Researcher: The target is 7,8-dihydroneopterin aldolase, a folate-pathway enzyme, from a Vulcanimicrobiota bacterium, and the design is a 65-residue helical minibinder.

Target sequence: MDRITLRGVRAYGRHGYAAAERERRQVFAIDLSAEIDLRGAASSDDLSQTMDYASLHARLVHVVASTSYALLERLAADLLDAVFDDRRVVSAELTLSKPGILDGATPSVTLERFNPRYEAP

Starting binder: MTPLERIRAELIRLSSMPKSDRKEDALDSLKKQLKEIQARGGADSPEGREALRQIVSLIAELERQ

Co-folded model of the target and the binder:
Amino acid sequence: MDRITLRGVRAYGRHGYAAAERERRQVFAIDLSAEIDLRGAASSDDLSQTMDYASLHARLVHVVASTSYALLERLAADLLDAVFDDRRVVSAELTLSKPGILDGATPSVTLERFNPRYEAP
Amino acid sequence: MTPLERIRAELIRLSSMPKSDRKEDALDSLKKQLKEIQARGGADSPEGREALRQIVSLIAELERQ
Repeated sequence: MDRITLRGVRAYGRHGYAAAERERRQVFAIDLSAEIDLRGAASSDDLSQTMDYASLHARLVHVVASTSYALLERLAADLLDAVFDDRRVVSAELTLSKPGILDGATPSVTLERFNPRYEAP
Repeated sequence: MTPLERIRAELIRLSSMPKSDRKEDALDSLKKQLKEIQARGGADSPEGREALRQIVSLIAELERQ
């Protein structure tokens, strides 16, 4: 299956288990791989037949900025939901990280899900 | 029975099973089989596209359990 990948997205938001963490903007890193049939776009050079990666980037950044959650898993689920607004996406894998927050160590979660809103063309 | 129809039938059977490591392993195996069929273009007919839609819906439901 063809894929679109967006790696190294940096987004800022107020997320964390401790209430103090939710009082401060922090950096988050997102890596996304989405399964989607790209054969139409590849043959036509038509942006409407693929995911617009600039729009996808903006939506991911917006989700991080506009929500506030305790768990990385919960934020990652919302990020996947935003990816799944595109009904052409079959499945996606998303990794969400807080770079270096644990004395240089980076906690991360990876979710892989099939799109419950998938519509075959 | 086509390969996609077989995968769909197996997913329906899994839906009736209680949660277990065996169920999770079977679901993972069916996901891998699905990806192999898609790589060969096995979902490209109108019948294949409809079967794929149903398969994705079933997998998404199982993932929520």

What is the site like?

Modeller: It spans several target strands, a helix residue and both ends of the chain shown, mixing hydrophobic and charged side chains. All structures and effects here are computed predictions, not measurements.

Researcher: What does Q38K+A60K do to the binder?

Modeller: Predicted affinity is lower. In the parent sequence, Q38 on helix 2 rests against target M1, and A60 on helix 3 against target P116. Lysines may suit these nonpolar partners poorly, but the mutant has no reliable placement, and neither substitution is isolated.

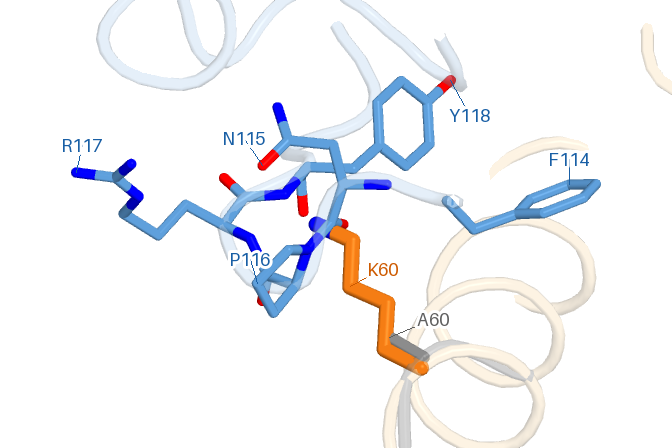
A60K overlaid on the parent pose near target F114, P116 and Y118, with the old side chain gray, the new orange and target residues blue. Only one of the repeated predictions is pictured each time, with dashes for its possible hydrogen bonds; only those that persist from model to model count as bonds in the text.

Researcher: And E10D?

Modeller: It scores below the parent sequence, and its docking is uncertain. Binder E10, on helix 1, has no steady target contact, so contacts don't explain this. Aspartate's poorer helix propensity might.

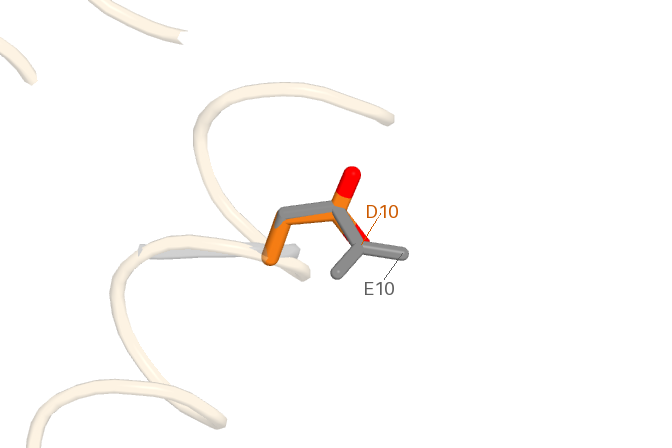
E10D overlaid on the parent pose, with no target residue close enough to draw.

Researcher: How about E63Q?

Modeller: This is expected to reduce affinity. Binder E63, on helix 3, lies against target R113 and F114 and hydrogen-bonds to the latter's backbone. Glutamine gives no trustworthy pose despite its similar size, suggesting that the carboxylate matters.

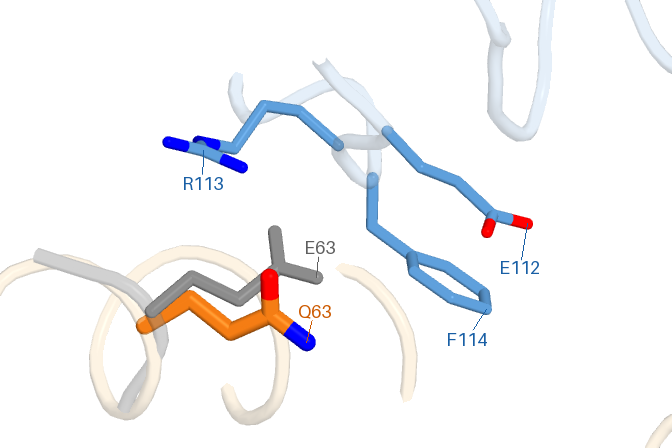
E63Q overlaid on the parent pose beside target E112, R113 and F114.

Researcher: What happens with L34N?

Modeller: Predicted affinity decreases, with no dependable binding mode. Binder L34, on helix 2, leans on target F114, and a polar amide is probably a poor cover for that ring.

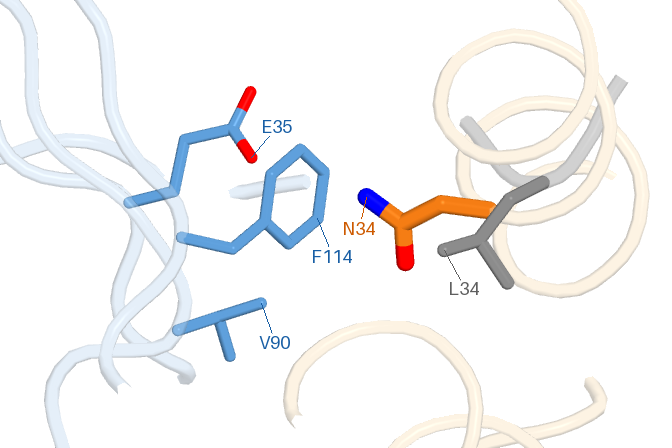
L34N overlaid on the parent pose near target E35, V90 and F114.

Researcher: And K35R?

Modeller: Predicted affinity is essentially unchanged, so the parent sequence stays. Binder K35, on helix 2, forms a salt bridge with target E112. Arginine keeps it, adds one to target E35 and touches target F114, without evident benefit.

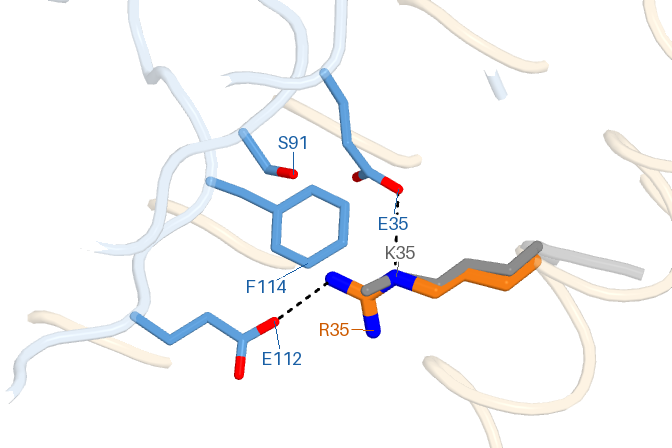
K35R beside target E35, E112 and F114.

Researcher: What about R49I?

Modeller: The mutant is expected to be a weaker binder, and its position is unresolved. Binder R49, on helix 3, only grazes target A120, which explains little. A long, positive side chain may suit the target's chain end better.

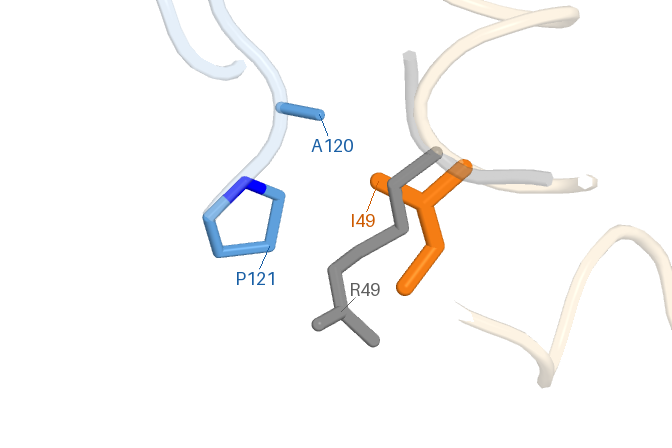
R49I near target A120 and P121.

Researcher: How does L52I fare?

Modeller: It scores below the parent sequence and has no convincing pose. Binder L52, on helix 3, just brushes target Y118. Isoleucine branches closer to the backbone and might disturb the helix, but the contacts offer no clear reason.

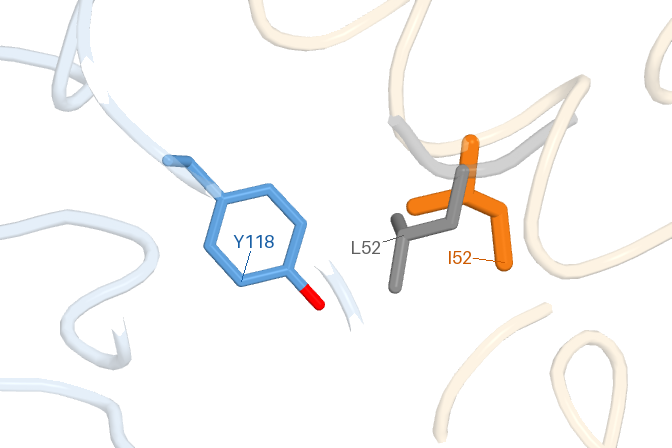
L52I beside target Y118.

Researcher: And K31Y?

Modeller: Predicted affinity is lower. Binder K31, on helix 2, lies against target F114, while the tyrosine mutant cannot be placed reliably. A flexible chain may fit here more easily than a rigid ring.

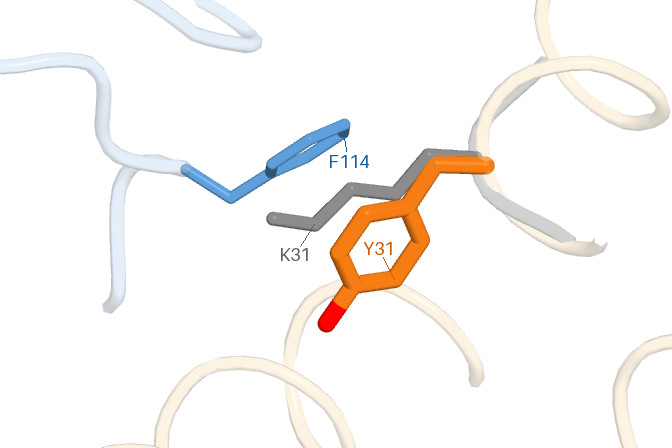
K31Y overlaid on the parent pose beside target F114.

Researcher: What does K35Y do?

Modeller: It is expected to reduce affinity, and the docking becomes doubtful. Tyrosine cannot form binder K35's salt bridge with target E112. Since arginine is tolerated, positive charge seems to be the requirement.

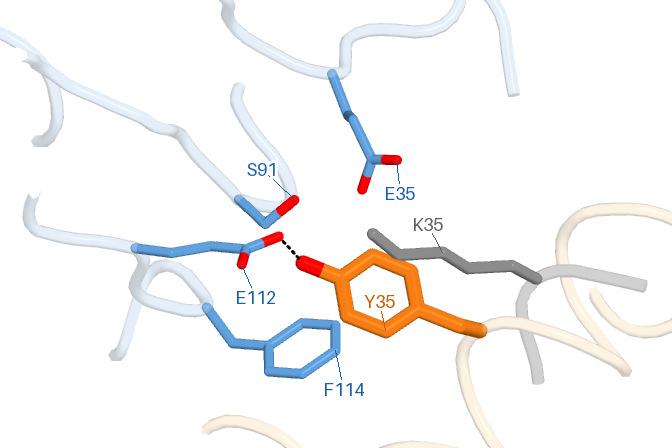
K35Y near target E35, E112 and F114.

Researcher: How about V56Y?

Modeller: Predicted affinity decreases. Binder V56, on helix 3, nestles against target F114 and Y118. Tyrosine yields no credible arrangement, perhaps because it is too large for that space.

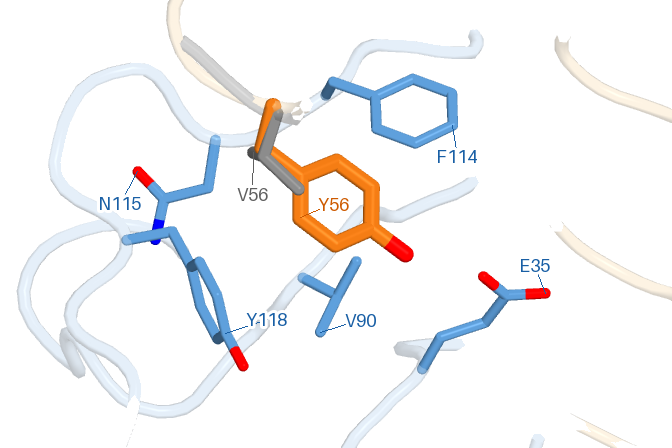
V56Y overlaid on the parent pose near target V90, F114 and Y118.

Researcher: And D44L+E63F?

Modeller: This mutant scores below the parent sequence, with an uncertain pose. Leucine cannot make the salt bridge from binder loop residue D44 to target R39, and phenylalanine lacks the carboxylate of binder E63, which hydrogen-bonds to target F114's backbone. Either loss could be responsible.

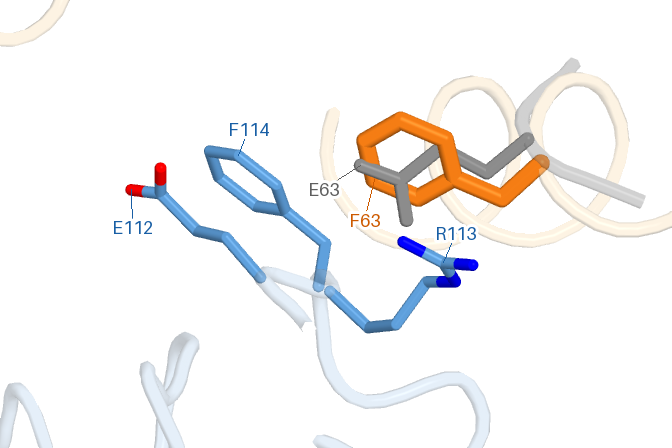
E63F overlaid on the parent pose beside target R113 and F114.

Researcher: What about K35R+Q38F?

Modeller: Predicted affinity is higher, and this becomes the parent sequence. Binder R35 again pairs with target E35 and E112 and touches target F114. Binder F38 keeps glutamine's contact with target M1 and also reaches target V90. Because K35R alone is neutral, the ring's hydrophobic packing probably supplies the gain, though it may need the arginine.

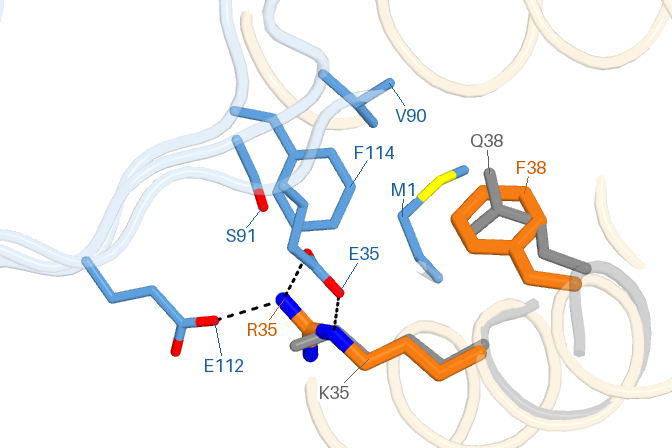
K35R+Q38F near target M1, E35, V90, E112 and F114.

Researcher: How does R49K fare?

Modeller: It is expected to enhance affinity and is carried forward. Arginine only skims target A120 and P121, whereas lysine settles against A120 and hydrogen-bonds to the P121 backbone. That closer fit apparently outweighs binder L34 slipping from target F114.

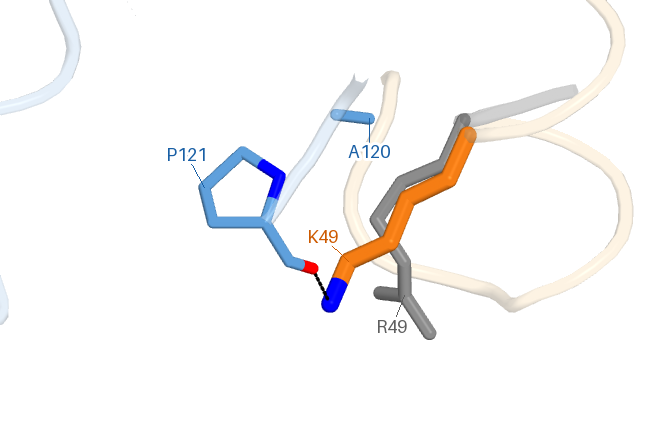
R49K beside target A120 and P121.

Researcher: And R22E+L34F?

Modeller: Predicted affinity increases, so both join the parent sequence. Neither residue at binder position 22, on helix 2, steadily touches the target, but F34 presses on target F114, which leucine now scarcely reaches. Binder R35 gains target M1 and binder F38 gains target D37, while binder D44 loses target R39 and binder L52 loses target Y118. Aromatic packing is a plausible cause, although R22E may contribute.

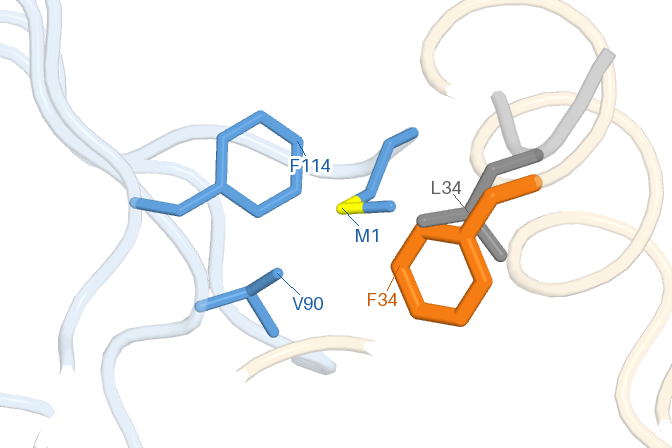
L34F near target M1, V90 and F114.

Researcher: What happens with R35K+K49E?

Modeller: Predicted affinity is much lower. Binder K35 retains arginine's packing and its salt bridges with target E35 and E112. Binder E49, however, loses the hydrogen bond to target P121 and hardly meets target A120. That points to the charge reversal, though it isn't isolated.

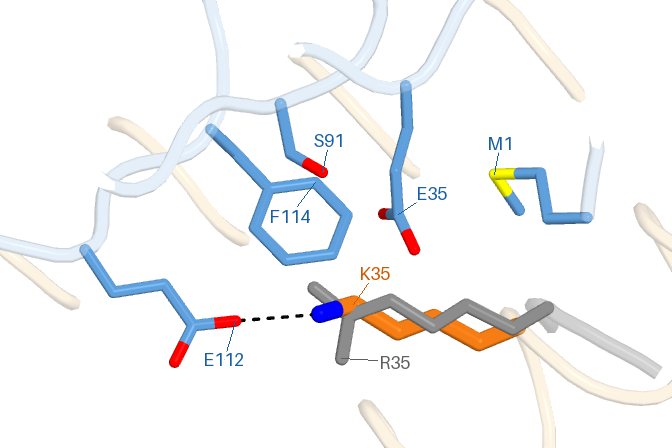
R35K beside target M1, E35, E112 and F114.

Researcher: How about V56A+I59P?

Modeller: It is expected to be a far weaker binder, with no reliable pose. Binder V56 and I59 both contact target F114, and V56 also meets target Y118. Alanine offers less surface and proline probably disrupts helix 3, but their effects cannot be separated.

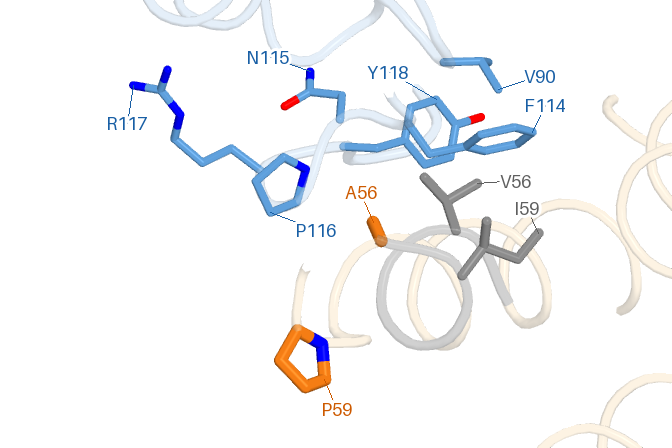
V56A+I59P overlaid on the parent pose near target F114, P116 and Y118.

Researcher: And V56I?

Modeller: It scores below the parent sequence. Isoleucine keeps valine's contacts with target F114 and Y118 and adds target V90. Binder D44 and L52 regain target R39 and Y118 respectively, but binder K49 loses its hydrogen bond to target P121. The extra bulk may shift the binder.

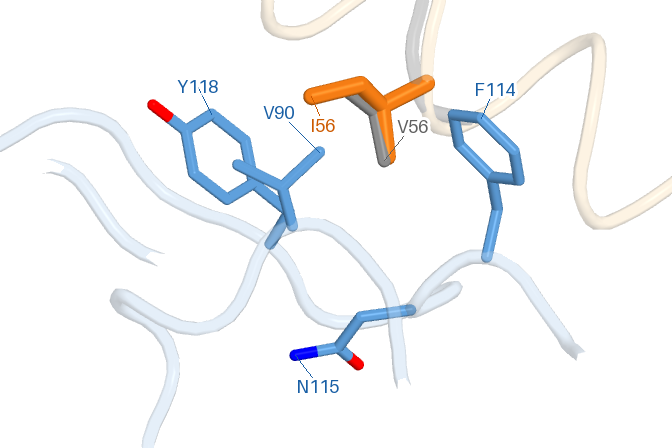
V56I beside target V90, F114 and Y118.

Researcher: What does K31W do?

Modeller: Predicted affinity decreases. Tryptophan keeps lysine's contact with target F114 and adds target M1 and V90. Binder F38 gains target D2 and R39, and binder G42's backbone hydrogen-bonds to that arginine. However, binder F34 leaves target F114, and binder R35 stops packing against target M1 and E35, so the ring seems to displace useful neighbors.

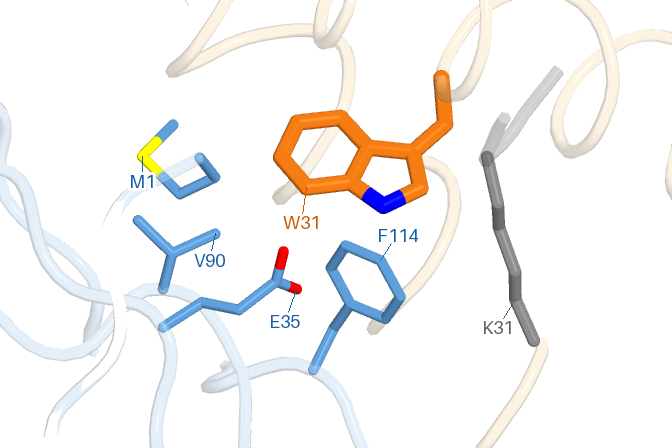
K31W near target M1, E35, V90 and F114.

Researcher: And A43H?

Modeller: The mutant is expected to be a stronger binder and becomes the parent sequence. Neither alanine nor histidine at this loop position steadily contacts the target. Yet the backbones of binder F38 and A39 gain hydrogen bonds to target R39, and binder R53 now meets target E119, suggesting an indirect effect through loop shape.

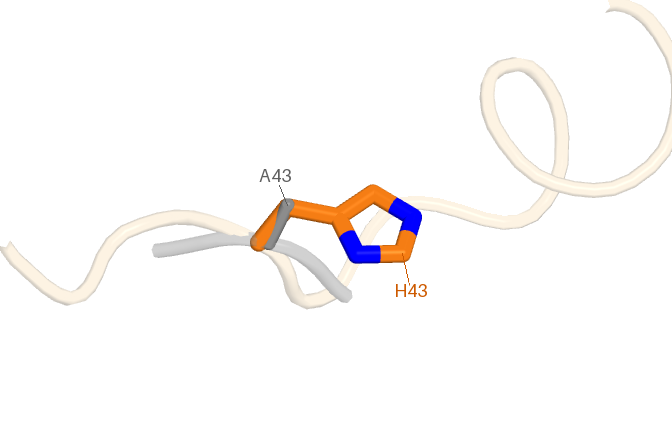
A43H, with no target residue close enough to draw.

Researcher: Which design is best overall?

Modeller: The one carrying R22E+L34F+K35R+Q38F+A43H+R49K. Its predicted affinity is far higher than the starting binder's, and its interface is modelled with confidence.

Final binder: MTPLERIRAELIRLSSMPKSDEKEDALDSLKKQFREIFARGGHDSPEGKEALRQIVSLIAELERQ

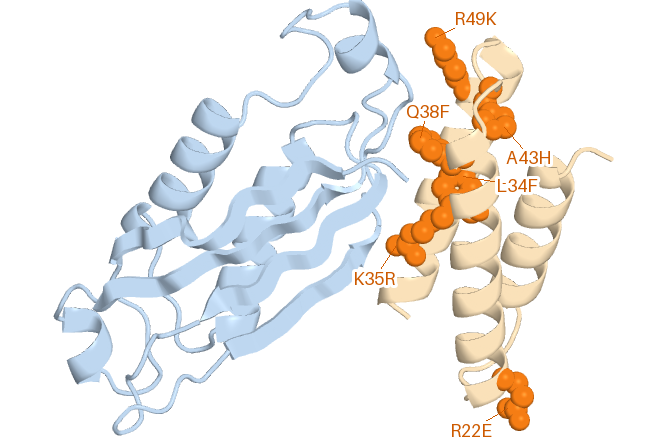
The final complex, with the target pale blue, the binder pale orange and side chains that differ from the start as orange spheres.

Researcher: What does this target want from a binder?

Modeller: The predictions favor surrounding target F114 with binder K31, F34, R35, V56, I59, A60 and E63. Position 34 suits a hydrophobic side chain, 56 a compact valine, and 63 a glutamate that hydrogen-bonds to the target backbone. Around that center, they favor phenylalanine at binder position 38 against target M1 and V90, positive charge at 35 facing target E35 and E112, and lysine at 49 reaching target P121. Histidine at binder position 43 appears to help indirectly.

They disfavor rings at binder positions 31 and 35, extra bulk at 56, asparagine at 34, loss of the charge at 49 or 63, and probably proline in helix 3. Even E10D and L52I lower predicted affinity, and added contacts may not help when they cost existing ones.